# Minibinder mutations against a PIN family toxin

The target was a putative toxin-antitoxin system toxin component of the PIN family, from an Armatimonadota bacterium.

Target sequence: MPQRVVFDSNVIISAIGWGGKPRQCLSLAQDGKVHGLTCSAILDEVHQKLIQKLRFSTDRAQRYIEALREFLEVISTTGEVKGVCKDPKDEAVLECAVLGKASYLVTGDRDHLLPIREFRGILIVSPAEFLRILESDST

Starting binder: SEKERLLEQLEIFLNAIQSPDMRKDAEDELTEEERKELKKIYKETMEILKTLSGEEMIKKILPIYKRMKRIFNQ

Modelled complex:
């Protein structure tokens, strides 16, 4: 069974803007080697960041969102995960992982998400950590 | 096409390098030496954009883009 994984919006934005380990992580989902999960809150944030940070047109940003939907399963969230994080956007990411039954949440957020390390059986890891985990599993 | 894909990647690179937020986010993935190289890439890119446009700009940017890819192990 492929691992079930949520990527936060900054991992997706870094994958597009710089590539690197975030791109390698996202490519695993695109290639079907992990089961990628998302939600409307994450996709809305990616849409805004594509426009604001990378200066995409609205049409171009929408094409990228549509491409993400081709290989990420969209989880419907209910607002049931609260009081874990100071930032509501981080709570939406955690809820997506809980409701999507993720094994991993991949994030670069050293201030808020990474320090949690584990939430309800979900391992919260950096892109580099996630790639190391998958490499050791394939050996 | 392959040319269209390359031009898109160059445009994304130019937007990312000009964004302070994108440069700050990149530091999470970079060593101290790689951060110094990214800062040099930024300065060289801004000088090229100030002085060149069109095909001349693309010719000068392409080797800098390749240096950026090397920093991120691409």
């Amino acid at each position: 069974m492929p691992q079930r994984v949520v990527f936060d919006s900054n991992v997706i934005i870094s994958a597009i803007g710089w590539g690197g380990k975030p791109r390698q992580c996202l490519s695993l989902a695109q290639d079907g080697k992990v089961h990628g999960l998302t939600c409307s809150a994450i996709l809305d944030e990616v849409h805004q960041k594509l426009i604001q940070k990378l200066r995409f047109s609205t049409d171009r940003a929408q094409r990228y969102i549509e491409a993400l939907r081709e290989f990420l399963e969209v989880i419907s969230t209910t607002g049931e995960v609260k009081g874990v994080c100071k930032d509501p956007k981080d709570e939406a990411v955690l809820e997506c992982a809980v409701l999507g039954k993720a094994s991993y949440l991949v994030t670069g957020d050293r201030d808020h998400l990474l320090p949690i390390r584990e939430f309800r059986g979900i391992l919260i890891v950096s892109p580099a950590e996630f790639l190391r985990i998958l490499e050791s599993d394939s050996t | 096409s392959e040319k269209e894909r390359l031009l898109e990647q160059l445009e994304i690179f130019l937007n990312a390098i000009q964004s302070p937020d994108m440069r700050k986010d990149a530091e999470d993935e970079l060593t101290e030496e790689e951060r110094k190289e990214l800062k040099k890439i930024y300065k060289e890119t801004m000088e090229i954009l100030k002085t060149l446009s069109g095909e001349e700009m693309i010719k000068k940017i392409l080797p800098i883009y390749k240096r950026m890819k090397r920093i991120f192990n691409q």

All structures and binding effects here were computed rather than measured, and may be mistaken.

## Trial 1: F13L+A26T

In the binder, Phe13 on helix 1 grazed target Trp18, and Ala26 on helix 2 rested against it. The predicted verdict was strongly destabilizing for binding. No reliable bound arrangement emerged, so contacts could not explain the loss. The starting design remained the parent.

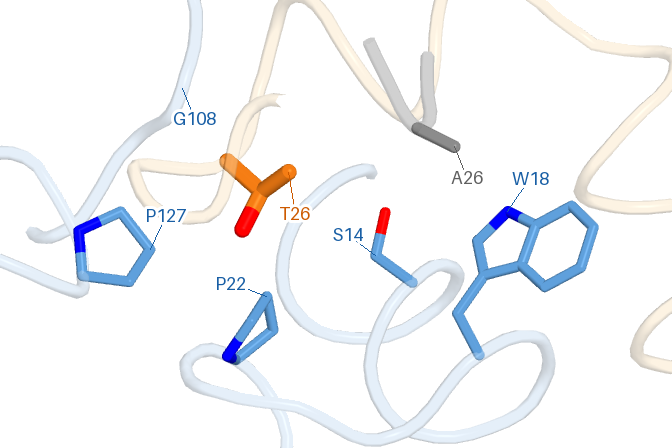
A26T laid onto the parent's pose near target Trp18 and Pro22, with the old side chain gray, the new one orange and target residues blue. Only one of the repeated predictions is pictured each time, with dashes for its possible hydrogen bonds; the discussion ignores those that don't recur across predictions.

## Trial 2: A26G+F72M

Binder Ala26 and Phe72, on helix 4, both lay against target Trp18. The computed binding outlook was strongly negative. Met72 kept that contact, but Gly26 only brushed the target and the binder shifted position. Glycine may have removed useful packing and loosened helix 2.

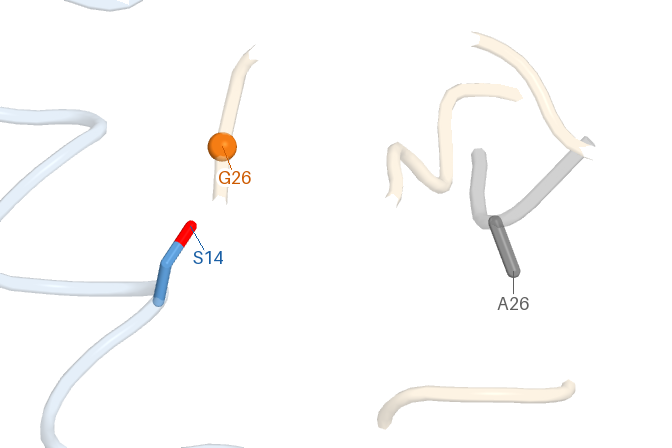
A26G near target Ser14, with the parent laid onto the new pose.

## Trial 3: F13L+M68Q

Binder Phe13 lightly touched target Trp18, while Met68 on helix 4 packed against it. The pair was predicted to impair binding severely. Both new residues contacted Trp18, and Gln68 hydrogen-bonded to its backbone. The added contacts did not account for the result, although burying a polar amide in place of methionine may have been costly.

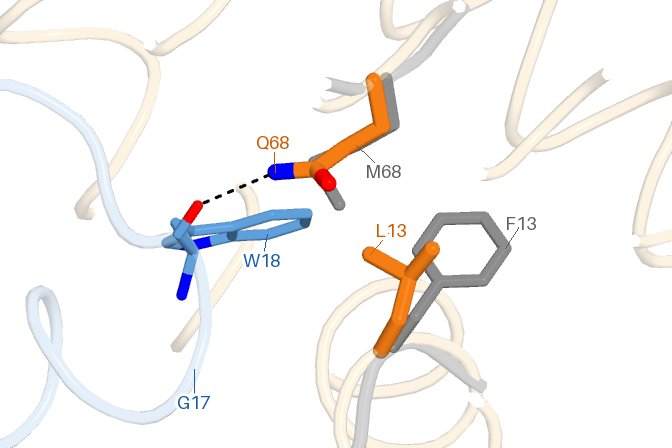
F13L+M68Q beside target Gly17 and Trp18.

## Trial 4: D28E+E29L

On binder helix 2, Asp28 formed a salt bridge with target Arg110, and Glu29 leaned on target Pro22. Predicted affinity turned out lower. Leu29 reached target Pro127, while Glu28 traded the bridge for a backbone hydrogen bond and approached target Asp109 and Asp111. The longer acid probably met repulsion there.

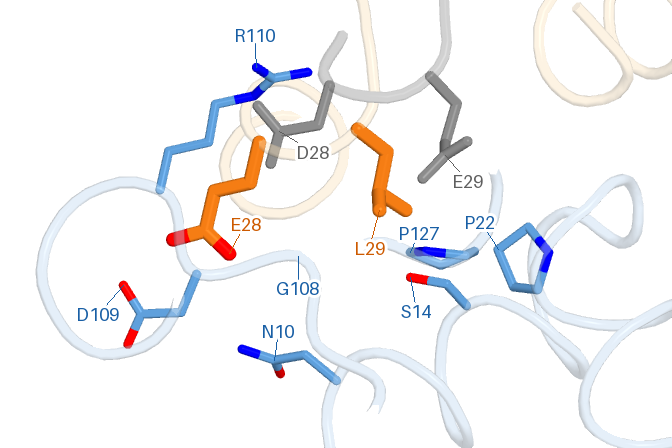
D28E+E29L with target Pro22, Asp109, Arg110 and Pro127.

## Trial 5: A16L+D28S

Binder Ala16 on helix 1 sat against target Gly17 and Trp18, and binder Asp28 paired with target Arg110. The change was modelled as highly destabilizing for binding. Leu16 added a contact with target Leu54, but Ser28 hardly reached Arg110, and binder Asp25 lost its bridge to target Lys53. Crowding at position 16 or the lost charge pairs could have been responsible.

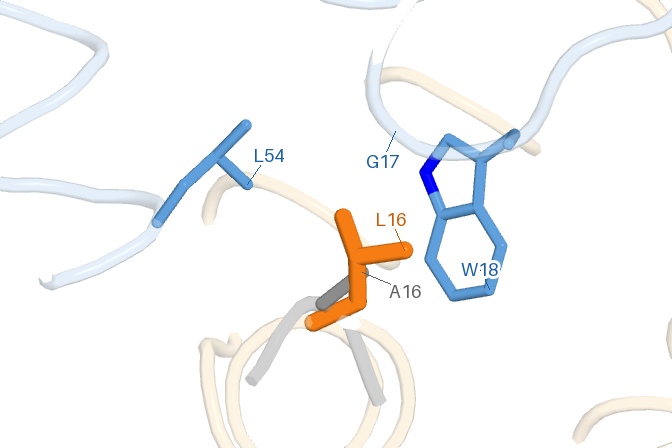
A16L among target Gly17, Trp18 and Leu54.

## Trial 6: D28T+E29S

These mutations replaced the binder's Asp28, which bridged to target Arg110, and its Glu29, which touched target Pro22. The predicted outlook for binding was negative. Thr28 lay against Arg110 without a charge to offer, and Ser29 made no lasting contact. Binder Arg35 also came near Arg110, suggesting a poorer local charge balance.

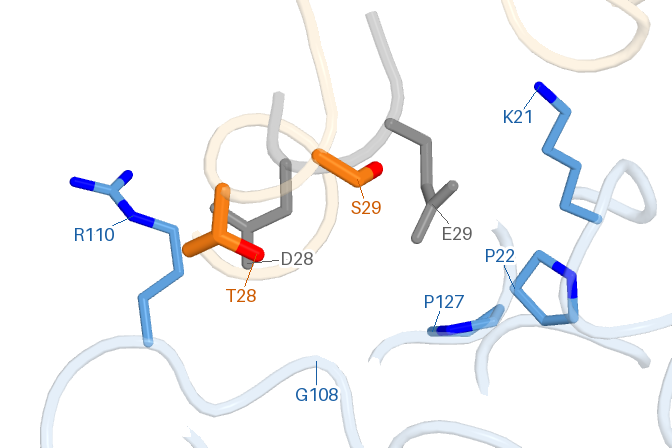
D28T+E29S near target Pro22, Arg110 and Pro127.

## Trial 7: A26L+Q74L

Binder Ala26 contacted target Trp18, whereas the binder's terminal Gln74 had no consistent partner. The pair left predicted binding about the same and was not kept. Both leucines met Trp18, but binder Leu38 and Phe72 lost it, so the new packing may simply have replaced the old.

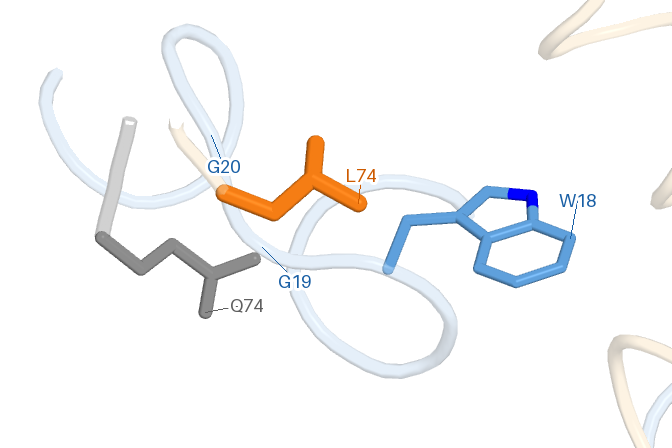
Q74L beside target Trp18, Gly19 and Gly20.

## Trial 8: R23E+M68G

Binder Arg23 on helix 2 skimmed target Trp18, and binder Met68 pressed against it. Computed affinity came out much lower. There was no dependable model of the complex to inspect. Glycine plausibly stripped packing from Trp18 and weakened helix 4, though the charge reversal may also have mattered.

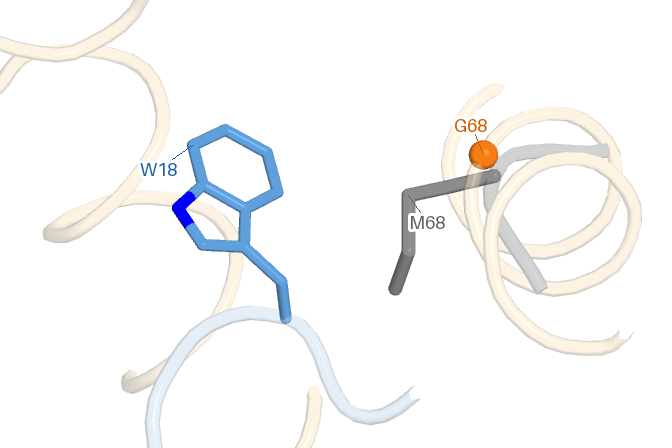
M68G with target Trp18.

## Trial 9: A16W+F72H

Binder Ala16 adjoined target Gly17 and Trp18, and binder Phe72 also met Trp18. The modelled verdict was a large destabilization of binding. Trp16 additionally reached target Leu54, and His72 moved to target Gly20, while binder Ile17 and Met22 lost their hold on Trp18. The bulky ring at position 16 may have displaced its neighbours.

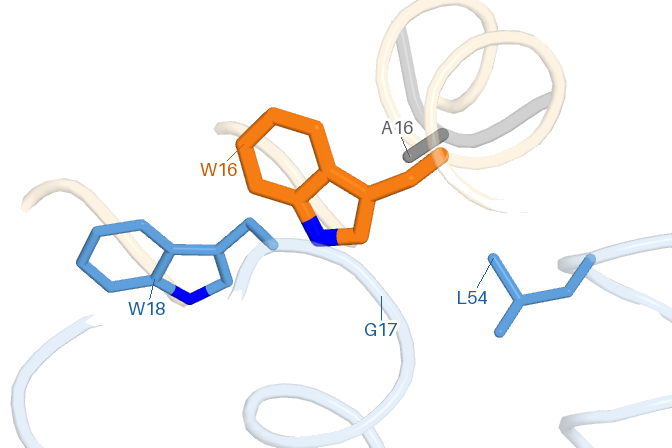
A16W among target Gly17, Trp18 and Leu54.

## Trial 10: E29A+N73A

Binder Glu29 rested on target Pro22, and Asn73 on binder helix 4 had no regular contact. The binding outlook was predicted to be unfavorable. Ala29 only grazed target Arg110, as Ala73 did target Gln24. Like serine earlier, alanine was probably too short to reach Pro22 from position 29.

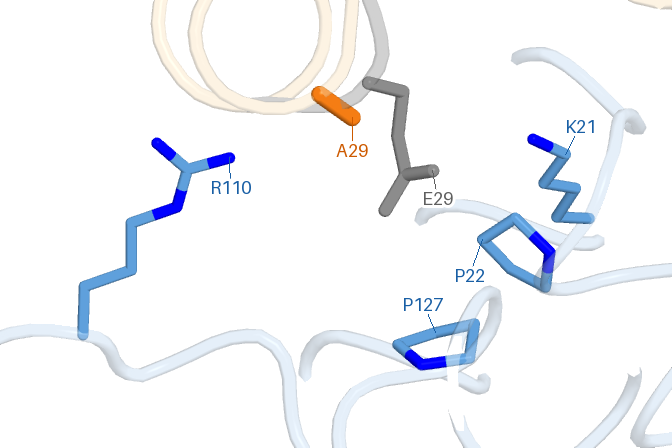
E29A near target Lys21, Pro22, Arg110 and Pro127.

## Trial 11: D28E+F72H

In the parent, Asp28 bridged to target Arg110 and Phe72 lay on target Trp18. Together the mutations were expected to impair binding. Glu28 held Arg110 only through a backbone hydrogen bond, His72 touched target Trp18 and Gly20, and binder Leu38 left Trp18. The lost bridge and the more polar ring were both possible causes.

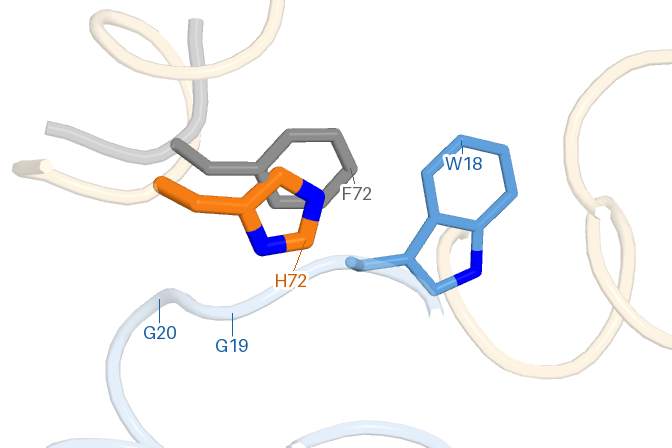
F72H beside target Trp18, Gly19 and Gly20.

## Trial 12: D25H+F72T

Asp25 on binder helix 2 paired with target Lys53, and binder Phe72 contacted target Trp18. Predicted affinity was essentially unchanged, and the parent was retained. His25 settled against target Asn10, while Thr72 made only glancing contacts. Binder Asp21 took over the salt bridge to Lys53, which may have offset the losses.

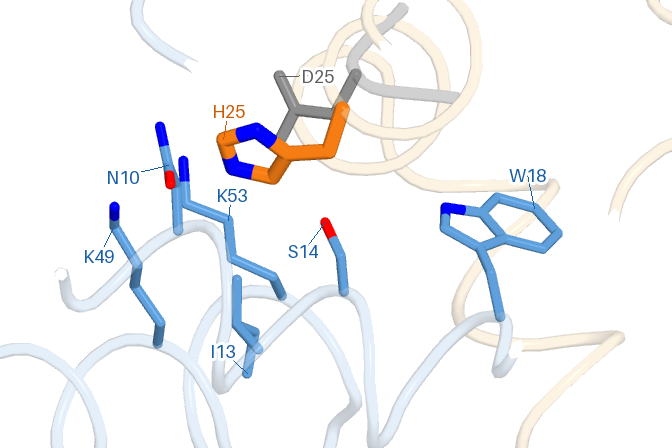
D25H with target Asn10, Trp18 and Lys53.

## Trial 13: E29L+F72M

Binder Glu29 lay against target Pro22, and binder Phe72 against target Trp18. The computed verdict was stabilizing for binding, and this variant became the parent.

Leu29 spanned target Pro22 and Pro127, whose nonpolar rings likely suited leucine better than glutamate. Met72 kept the Trp18 contact and formed a backbone-to-backbone hydrogen bond with target Lys21. Binder Asn73 and Gln74 gained hydrogen bonds to target Gln24 and Lys21, respectively. Neither mutation was tested alone, but both had appeared in losing pairs, which pointed to their partners A26G and D28E as the earlier liabilities.

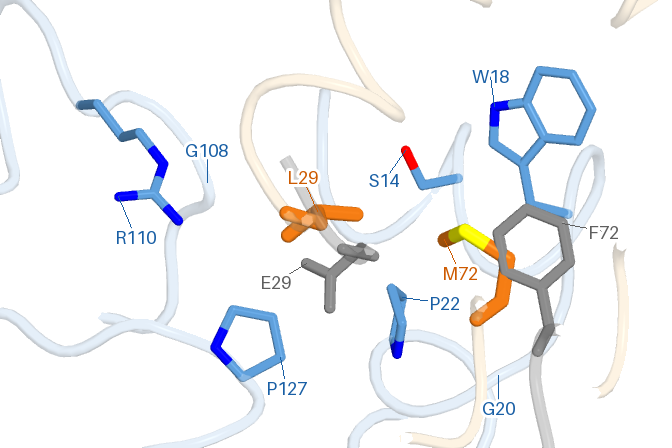
E29L+F72M with target Trp18, Gly20, Pro22 and Pro127.

## Trial 14: E11D+M22Y

Glu11 on binder helix 1 bridged to target Arg60. Met22 on binder helix 2 nestled among target Ile13, Trp18, Lys53 and Leu54. The modelled binding outlook was far poorer than for the new parent. Asp11 kept the bridge and Tyr22 added contacts, including a hydrogen bond to the backbone of target Ser14, but binder Glu8, Phe13 and Asn15 all lost packing. The rigid ring may have pushed helix 1 out of place.

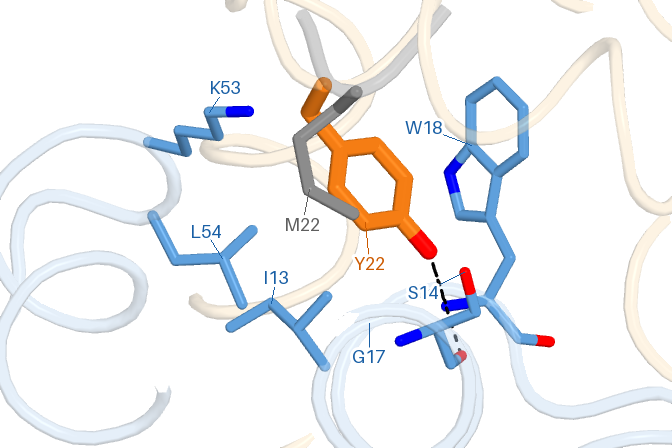
M22Y among target Ile13, Ser14, Trp18, Lys53 and Leu54.

## Trial 15: E8I+A16P

On binder helix 1, Glu8 formed a salt bridge with target Arg60, and Ala16 fitted against target Gly17 and Trp18. The pair was predicted to weaken binding greatly. The binder could not be placed with confidence. Proline likely disrupted the helix, and isoleucine had no charge to pair with Arg60.

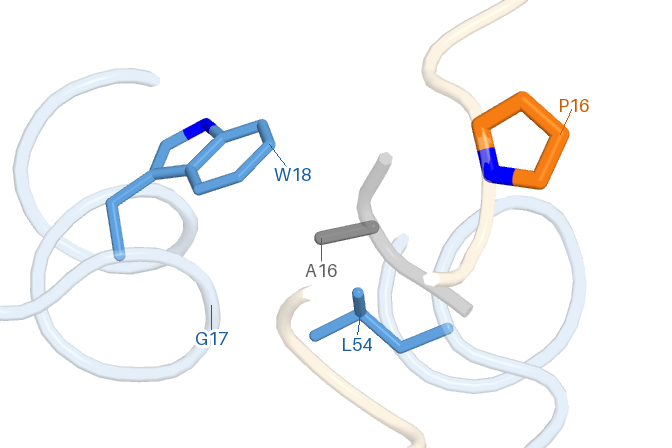
A16P laid onto the parent's pose beside target Gly17, Trp18 and Leu54.

## Trial 16: I12D+L29K

Ile12 on binder helix 1 touched target Gly17 and Phe56, while binder Leu29 covered target Pro22 and Pro127. Modelled affinity fell sharply. Asp12 sat against target Ile16 and Phe56 and bridged to target Arg60, as binder Glu11 lost its own bridge. Lys29 left the prolines. Both charges were probably poor matches for these nonpolar patches.

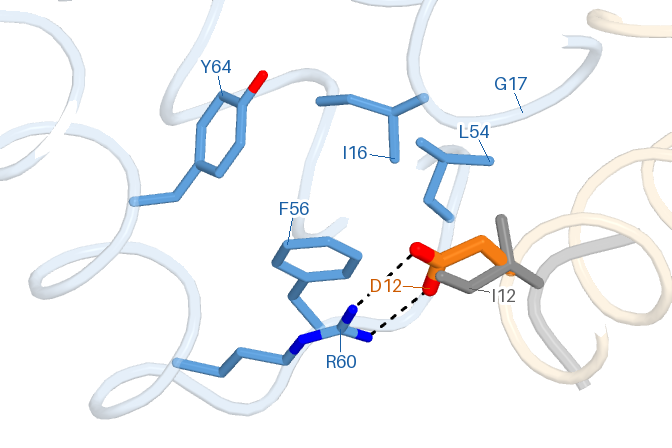
I12D with target Ile16, Phe56 and Arg60.

## Trial 17: F13P+Q74N

In this parent, Phe13 packed against target Trp18, and Gln74 made a backbone hydrogen bond with target Lys21. The change was predicted to be strongly destabilizing for binding. Asn74 preserved its bond, but Pro13 merely brushed target Gly17, and binder Glu8 let go of target Arg60. Distortion of helix 1 by proline seemed the likeliest cause.

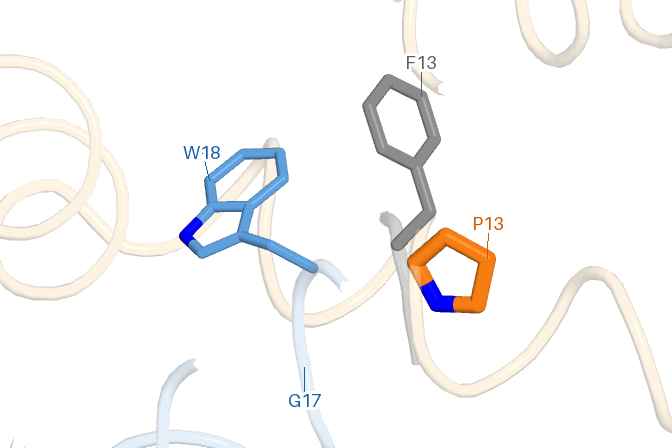
F13P beside target Gly17 and Trp18.

## Trial 18: E8R+L30F

Binder Glu8 paired with target Arg60, and Leu30, in a binder loop, scarcely reached target Arg110. The computed outlook for binding was negative. Arg8 had little contact with Arg60, consistent with repulsion. Phe30 reached target Trp18 and Pro22, but binder Met68 and Met72 lost Trp18, suggesting competition for the same surface.

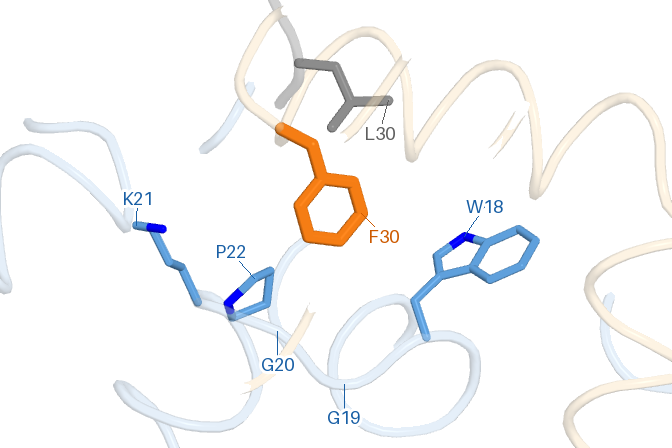
L30F with target Trp18, Lys21 and Pro22.

## Trial 19: S19D+L38F

Ser19, in the loop after binder helix 1, grazed target Lys53. Leu38 on binder helix 3 had no lasting target contact in this parent. The pair was predicted to improve binding and was carried forward.

Asp19 formed a salt bridge with Lys53, as did binder Asp21, while binder Asp25 gave up its own. Phe38 reached target Trp18 without displacing the methionines. Better charge pairing, fuller enclosure of the tryptophan or both could have produced the gain.

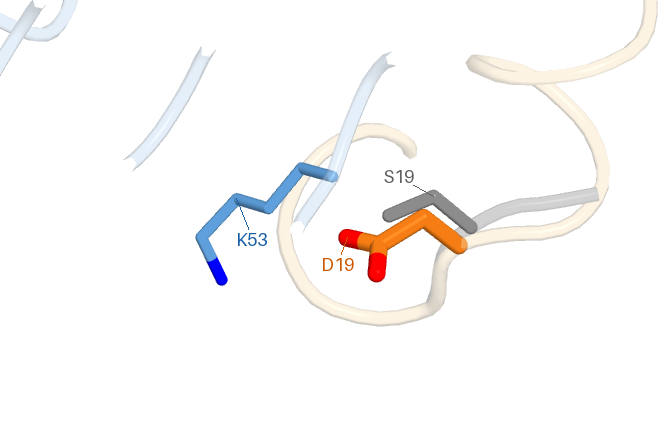
S19D beside target Lys53.

## The resulting design: S19D+E29L+L38F+F72M

The best design combined the mutations of trials 13 and 19 and was predicted to bind better than the start, with a confidently modelled interface.

Final binder: SEKERLLEQLEIFLNAIQDPDMRKDAEDLLTEEERKEFKKIYKETMEILKTLSGEEMIKKILPIYKRMKRIMNQ

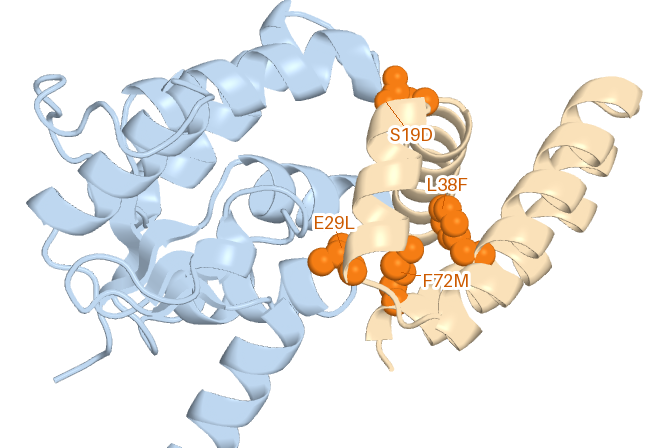
The whole final complex, with the target pale blue, the binder pale orange and the side chains changed by S19D+E29L+L38F+F72M as orange spheres.

## What the predictions favored

Because mutations came in pairs, preferences at single positions remained inferences. Above all, the predictions favored a nonpolar enclosure for target Trp18, built from binder Phe13, Ala16, Ile17, Met22, Ala26, Phe38, Met68 and Met72. Further hydrophobic contacts placed binder Ile12 on target Phe56 and binder Leu29 on target Pro22 and Pro127.

Around this core, they favored binder acids facing the target's basic residues: Glu8 and Glu11 at Arg60, Asp19 and Asp21 at Lys53, and Asp28 at Arg110. Every variant that replaced Asp28 fared worse, although in the final model it held Arg110 through packing and a backbone hydrogen bond rather than a salt bridge.

In the binder, the predictions disfavored bulk at position 16, tyrosine at 22, proline in helix 1, glycine at 26, glycine or glutamine at 68, an acid at 12, and short or charged side chains at 29. Extra contacts alone were a poor guide, especially when they displaced existing packing around target Trp18.